# Designing a minibinder against ribosomal protein S18-alanine N-acetyltransferase

How can a small protein grip a surface that mixes exposed backbone, hydrophobic side chains and flexible charges? Polar groups that give up water need new partners, while nonpolar groups need a close fit. This site on ribosomal protein S18-alanine N-acetyltransferase, from Gammaproteobacteria, poses both problems across a loop, a strand edge and a helix.

Target sequence: MSSGITTKTKPTIKLISISYNRLSRNDIDSIVPIEQQNSHNPWSKNQLIESILNPTNLCYSISIKNQIIGFLMAMPALDTADILNISINKAFQGKGYGNKLLHYLIKELKDRMISQLILEVRVSNQAAIAFYLKHGFEEISLRKNYYMNNSKHPNQKEDGIIMRLKF

Starting binder, 63 residues: MKKPKLTKEEYEEIYKASKKQFLESGANGQIFPVEDGNIKYEMFMVINEKTGKIEYKLVEVEE

The two are predicted to dock like this:
Amino acid sequence: MSSGITTKTKPTIKLISISYNRLSRNDIDSIVPIEQQNSHNPWSKNQLIESILNPTNLCYSISIKNQIIGFLMAMPALDTADILNISINKAFQGKGYGNKLLHYLIKELKDRMISQLILEVRVSNQAAIAFYLKHGFEEISLRKNYYMNNSKHPNQKEDGIIMRLKF
Amino acid sequence: MKKPKLTKEEYEEIYKASKKQFLESGANGQIFPVEDGNIKYEMFMVINEKTGKIEYKLVEVEE
């Protein structure tokens, strides 16, 4: 369609796209601050690197304007994958980027003939539970006293919820 | 592929432009926001790691 002949403006692609990539160790300095701002017990830098370098893991970034704004780490086994970690930069939360990362993972899992996701979440993390319920996860189990507080509060334990998404 | 409310020609222009940017980006996957008046779409593109081929899908966004 050419301009000047029609009464309708043509669709436009916005300049800012959302990008997905596999994480590499070169991304570590970008994801450590995201992990630290979002987690009650953040993984150490070495734990993040070990997860990225584990060849069985699926580790992805989501980026805007060449800035990593979030990441996801999952471990497939047989017909199931465990979400090990998912984190979105606080400035970008509540805008659907976690959902986008999850769907990106699900696309890859379907290509591998993997049919479900499993995750564990603290009962107190109501925002994450609401997010997973909204996206079709079901609570399937309760793990009493699963989460330990840090060493300064050893007698304060918290239950965990196992959630599953079938697809 | 679902046919969105876009014309066939508009769809093909979006696809062509998105693919050009996607190949230039070097990313494994991208989402391209698209606006057509008050209607919003997203063009998703990804390299299938097994086949090496580009897979794509255009979806209307409710927001």

The binder's first strand pairs with the target backbone at T12, K14, I18 and Y20. Its helix lies against target P11 and I13, and its second and third strands face the target helix.

All structures and binding effects here are computed rather than measured. Each variant is built on and compared with the current lead, initially the starting binder.

## I31T

Does I31T, in the first strand, weaken or strengthen the binder's association with the target?

Result: It is predicted to strengthen it, and this variant becomes the current lead. Threonine keeps the backbone pairing with target I18 and the packing against Y20. It gives up target K100, but touches I18 and hydrogen-bonds to Y20, suggesting that a small side chain with a hydroxyl suits this spot.

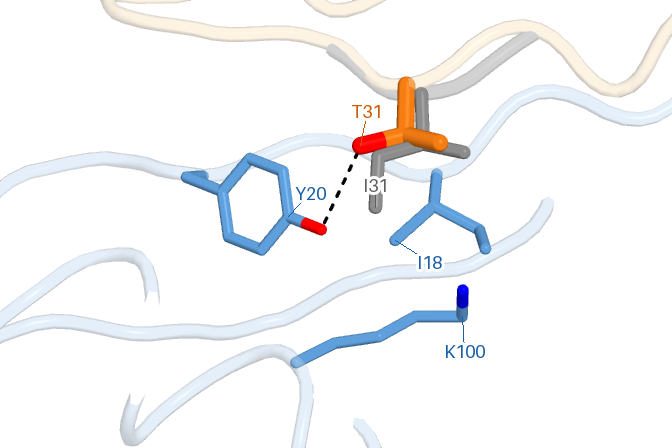
I31T, with the old side chain in gray, the new one in orange and target I18, Y20 and K100 in blue. Each close-up shows one of several predicted models, with close polar atoms joined by dashes; only those that persist from model to model count as bonds in the text.

## A27E/V34A/E49Y

Does the A27E/V34A/E49Y variant hold on to the target more tightly?

Result: Seemingly not; its predicted grip loosens greatly. Loop residue A27 and first-strand V34 only graze the target in the current lead, whereas loop residue E49 forms a salt bridge with target R22, which tyrosine cannot do. That loss may contribute, but the variant cannot be placed reliably on the target, so the cause is uncertain.

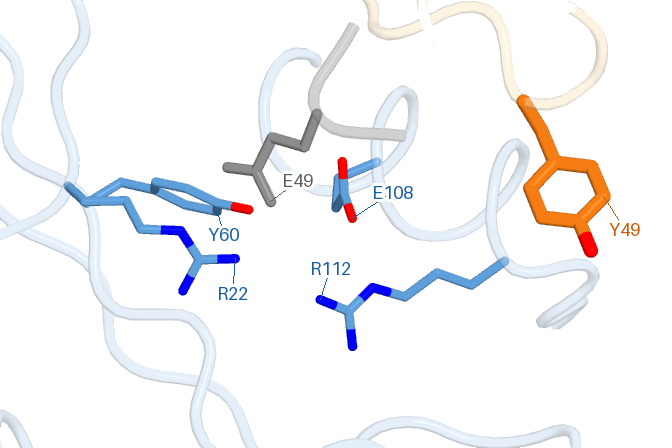
E49Y, laid onto the earlier design's pose, with target R22, Y60, E108 and R112.

## Q30M/P33F

If you tried Q30M/P33F in the binder's first strand, what outcome for binding would you anticipate?

Result: A predicted improvement, and both mutations are carried forward. M30 still rests against target S19, without glutamine's hydrogen bonds to S17 and S19. F33 keeps proline's contacts with target K14 and also reaches S17, I18 and K100, while binder T31 stops packing against I18. The ring's broader coverage plausibly outweighs these losses, though this variant does not separate the two mutations.

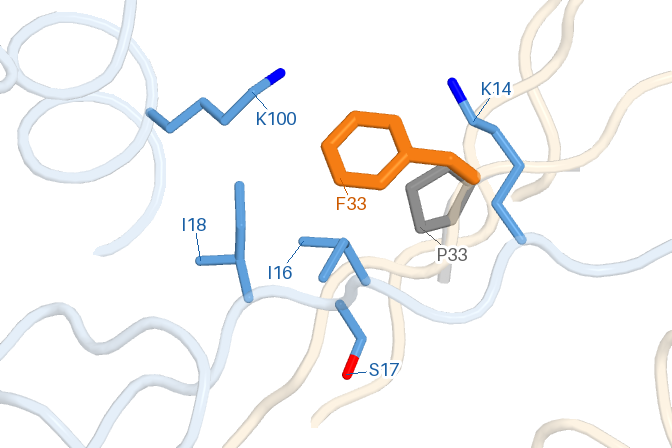
P33F with target K14, I16, S17, I18 and K100.

## N28Q/E35Y/V46I

Does N28Q/E35Y/V46I hurt or help binding to the target?

Result: It hurts predicted binding. In the first strand, Q28 adds packing against target R22, while Y35 replaces a salt bridge to target K14 with a hydrogen bond. Second-strand residue 46 shifts from target K107 to Y104. Losing the charge pair may be the cost, although binder E13 gains one with target K10.

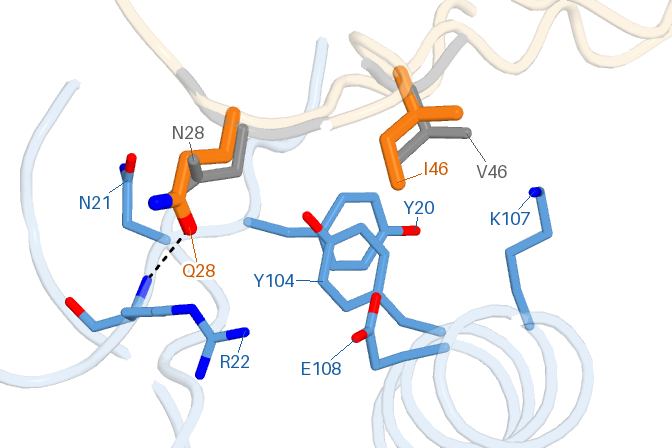
N28Q and V46I with target Y20, N21, R22, Y104, K107 and E108.

## N48S/K50V/K57E

Does N48S/K50V/K57E weaken or strengthen the association?

Result: It strengthens the modelled association, and all three mutations join the current lead. The old residues make little or no contact. Now second-strand S48 hydrogen-bonds to target D111, loop residue V50 lies against target D111 and R112, and third-strand E57 hydrogen-bonds to target H103. Binder T31, F44 and E49 also gain packing. Removing two lysines near a helix bearing several basic residues may help too, but no mutation can be credited alone.

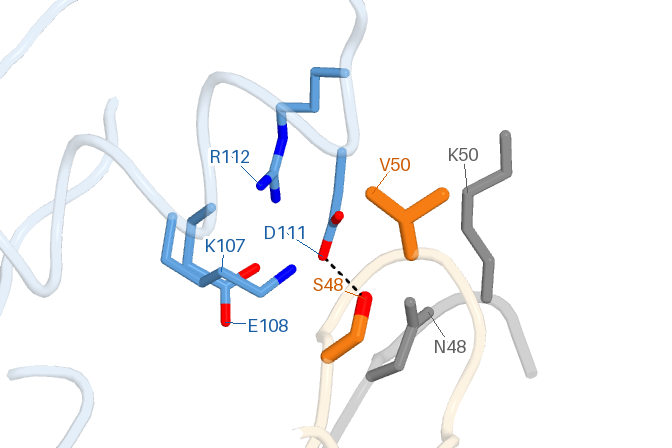
K50V and N48S with target K107, E108, D111 and R112.

## N28Q/D36F/F44L

Does the N28Q/D36F/F44L variant grip the target more tightly?

Result: Seemingly not; its computed grip loosens. Q28 again adds contact with target R22. In the first strand, F36 lies along target T9, K10 and P11 but forfeits the salt bridge to K8. In the second, L44 loses phenylalanine's contact with target Y104. Either loss could matter, as could binder L6 and E10 leaving target P11.

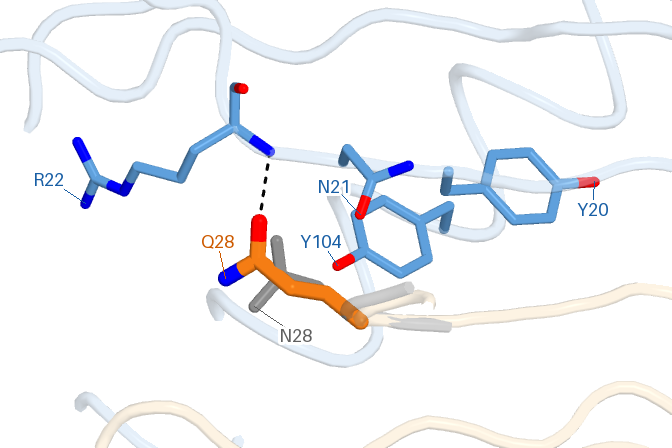
N28Q with target Y20, N21, R22 and Y104.

## D36H/V46A

What would you anticipate for binding if you tried D36H/V46A?

Result: Essentially no predicted change, so the current lead stays. H36 trades the salt bridge with target K8 for a hydrogen bond to the T9 backbone and packing against K10, which may compensate. The smaller A46 keeps target K107 but loses Y104, a contact that appears dispensable in this combination.

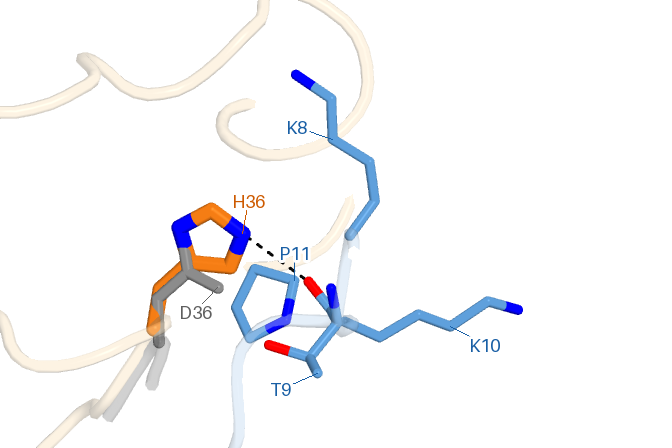
D36H with target K8, T9, K10 and P11.

## T31Y

Would you say T31Y hurts or helps binding?

Result: It hurts predicted binding severely. Tyrosine preserves the backbone pairing and reaches target K100, but loses the hydrogen bond to Y20. Contacts also shift elsewhere: the binder gains target L15, I16 and S17 interactions, while its L6 and E10 lose their hold on the target loop. The ring probably takes up too much room, altering how the binder sits.

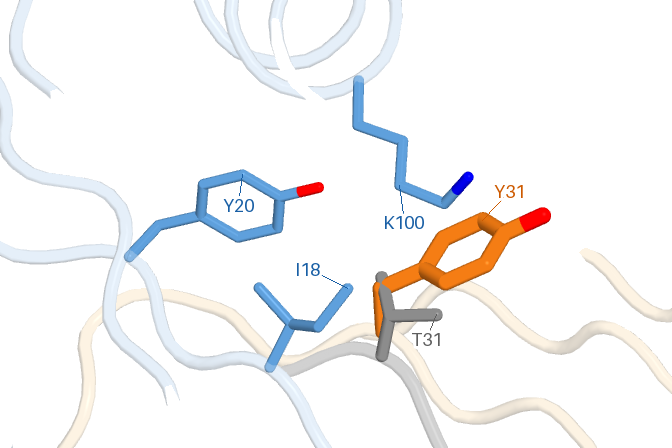
T31Y with target I18, Y20 and K100.

## D36A/E57F

Does D36A/E57F weaken or strengthen the association with the target?

Result: It is predicted to weaken it. A36 retains neither the salt bridge to target K8 nor the packing against P11. F57 exchanges a hydrogen bond to target H103 for contact with K107. Binder E10 also loses its bridge to target K8, so the new packing seems insufficient to replace the polar interactions.

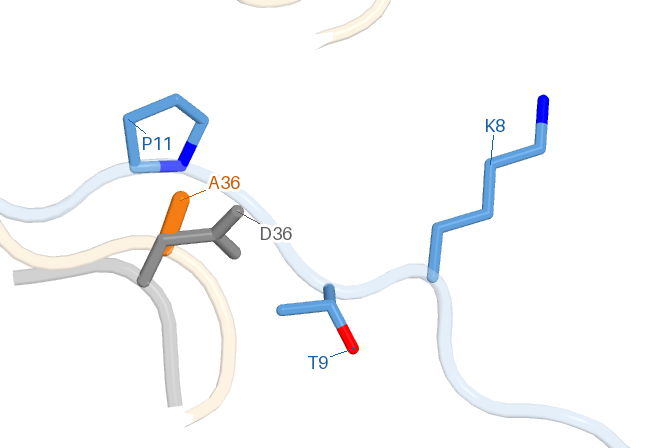
D36A with target K8, T9 and P11.

## E13D/N28S/E49M

Does the E13D/N28S/E49M variant hold the target more firmly?

Result: Seemingly not; its modelled hold slackens. In the binder helix, the shorter D13 loses the salt bridge to target K10. S28 keeps its backbone bonds to target Y20 and N21 but little else. M49 abandons salt bridges to target R22 and R112 and a hydrogen bond to Y60, settling against D111 and R112. Each mutation removes something, so the cost may be shared.

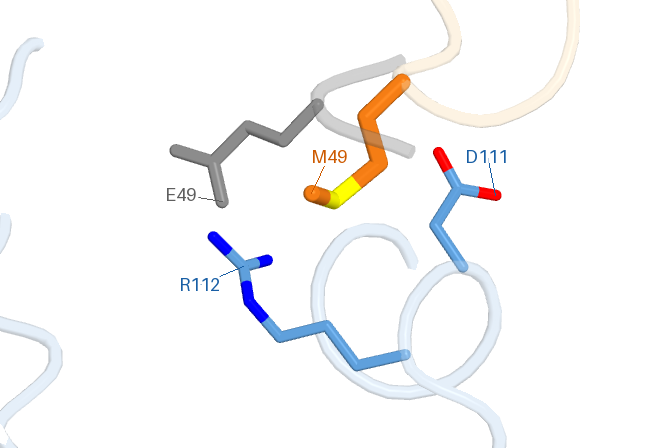
E49M with target D111 and R112, the old binder laid onto the new pose.

## V46S/E49R

If you introduced V46S/E49R, what outcome would you expect?

Result: A decline in predicted binding. S46 loses target Y104. R49 puts a positive charge near target R112, where glutamate bridges both R22 and R112, and binder S48 loses its hydrogen bond to target D111. Charge reversal is a likely cause, although it is not tested alone.

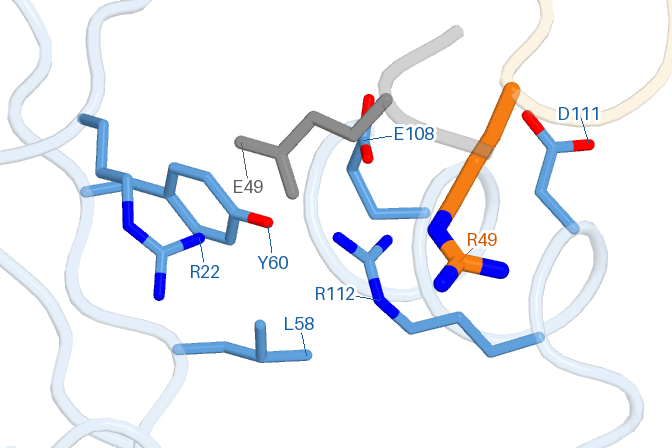
E49R with target R22, L58, Y60, E108, D111 and R112.

## S18I/E49D

Does S18I/E49D hurt or help the binder's attachment?

Result: It hurts, according to the prediction. The new isoleucine in the binder helix gains packing against target I13, while binder F32 loses it. D49 keeps both arginine salt bridges but loses the hydrogen bond to target Y60 and the packing against R22 and Y60. This suggests that reach matters at position 49 as well as charge.

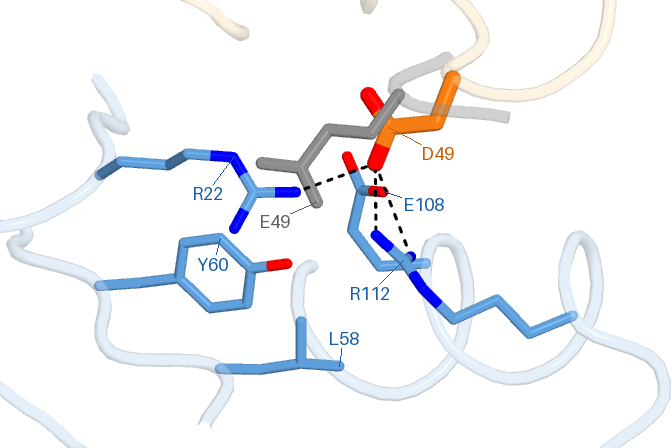
E49D with target R22, L58, Y60, E108 and R112.

## A17V/E42M

Is the association weakened or strengthened by A17V/E42M?

Result: The computed association weakens. V17, in the binder helix, meets target I13, which alanine only brushes. Second-strand M42 gives up the salt bridge to target K100, and binder L6, E10 and N28 also shed contacts. The added hydrophobic contact apparently does not cover these losses.

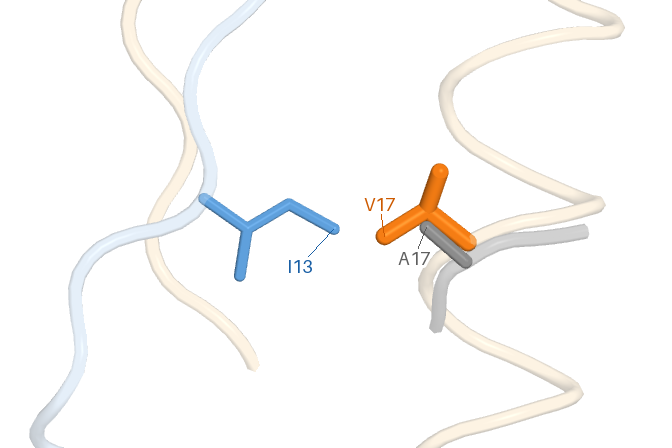
A17V with target I13.

## V34F/E35Y

Does the V34F/E35Y variant cling to the target more tightly?

Result: Seemingly not; its grip is predicted to loosen. F34 reaches target I13, but binder F32 loses that same contact. Y35 keeps the backbone pairing with target T12 and lacks the salt bridge to K14. Both variants containing E35Y fare worse, which points toward that charge pair without isolating it.

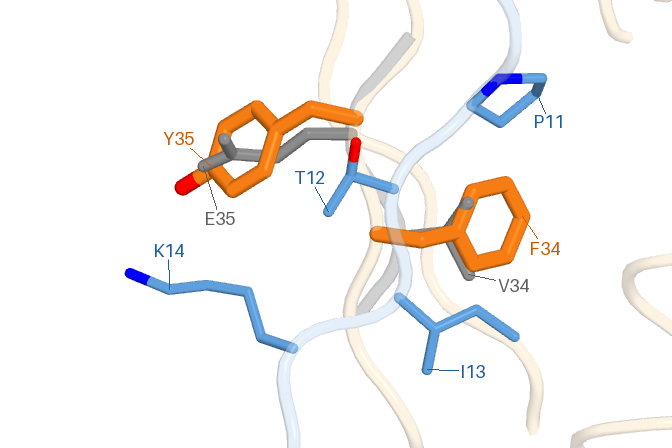
E35Y and V34F with target P11, T12, I13 and K14.

## F33E

If you tried F33E, what effect on binding would you anticipate?

Result: A predicted decline. Glutamate keeps the backbone bond and packing with target K14 but loses S17, I18 and K100, and forms no salt bridge with either lysine. This single mutation suggests that position 33 benefits more from a broad nonpolar surface than from negative charge.

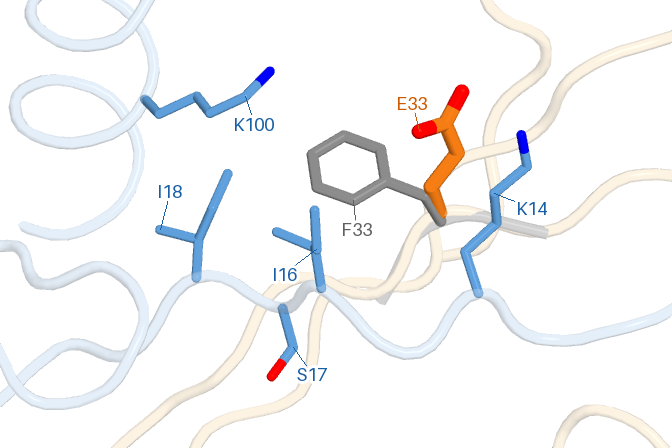
F33E with target K14, I16, S17, I18 and K100.

## M30Q/T31I/F33P

Would you say M30Q/T31I/F33P hurts or helps binding?

Result: It hurts modelled binding greatly. Restoring the starting first strand recovers Q30's hydrogen bonds to target S17 and S19. However, it removes threonine's hydrogen bond to target Y20 and the ring's packing against S17, I18 and K100. The earlier strand mutations thus appear to remain important with S48, V50 and E57 present.

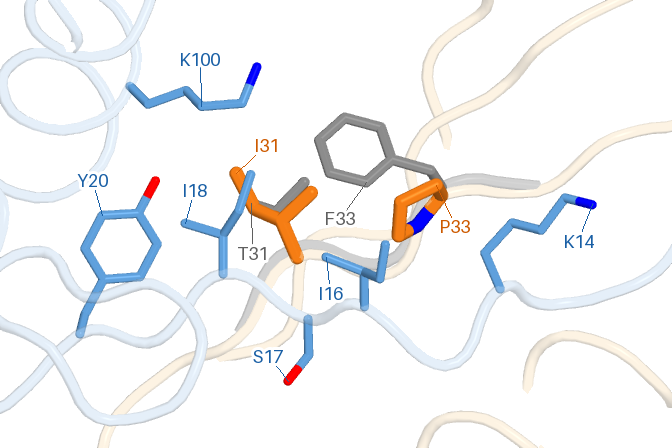
F33P and T31I with target K14, I16, S17, I18, Y20 and K100.

## L6F/I14T/V50E

Does L6F/I14T/V50E weaken or strengthen the association?

Result: It is expected to weaken it. Loop residue F6 touches target P11 as leucine does, while binder helix residue 14 moves from target P11 to I13. E50 still lies against target D111 and R112, gaining no salt bridge, and binder N28 loses its hydrogen bond to the target R22 backbone. These modest changes do not clearly explain the decline.

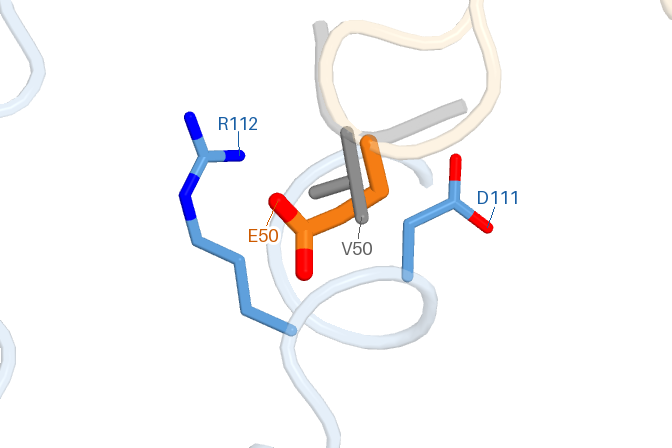
V50E with target D111 and R112.

## Q30M/I31T/P33F/N48S/K50V/K57E

The best design overall combines these six mutations. It is predicted to bind far better than the starting binder, and its interface is modelled with confidence.

Final sequence: MKKPKLTKEEYEEIYKASKKQFLESGANGMTFFVEDGNIKYEMFMVISEVTGKIEYELVEVEE

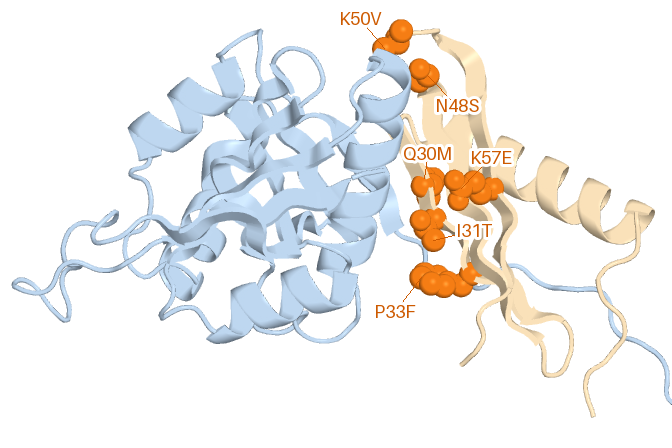
The final complex, with the target in pale blue, the binder in pale orange and side chains that differ from the start as orange spheres.

## What this target wants from a binder

The predictions favor a strand, binder residues 28 to 35, that pairs with the target backbone. The clearest side-chain evidence lies here. Position 31 favors small, hydroxyl-bearing threonine beside target Y20 over isoleucine or tyrosine. Position 33 favors an aromatic ring spanning target K14, S17, I18 and K100.

Around this strand, the predictions favor acidic residues facing the target's basic ones: E35 with target K14, E42 with target K100, and E49 with target R22 and R112, where glutamate also reaches Y60. Position 36 seems to suit a polar partner for the target loop, either aspartate or histidine. Along the target helix, the favored set is aromatic F44, hydrogen-bonding S48 and E57, and nonpolar V50. These preferences come from combined mutations and are less certain.

The predictions argue against a bulky ring at position 31, replacing the ring at 33 with glutamate, and shortening, neutralizing or reversing the charge of E49. They also disfavor variants that give up salt bridges in exchange for extra hydrophobic contact.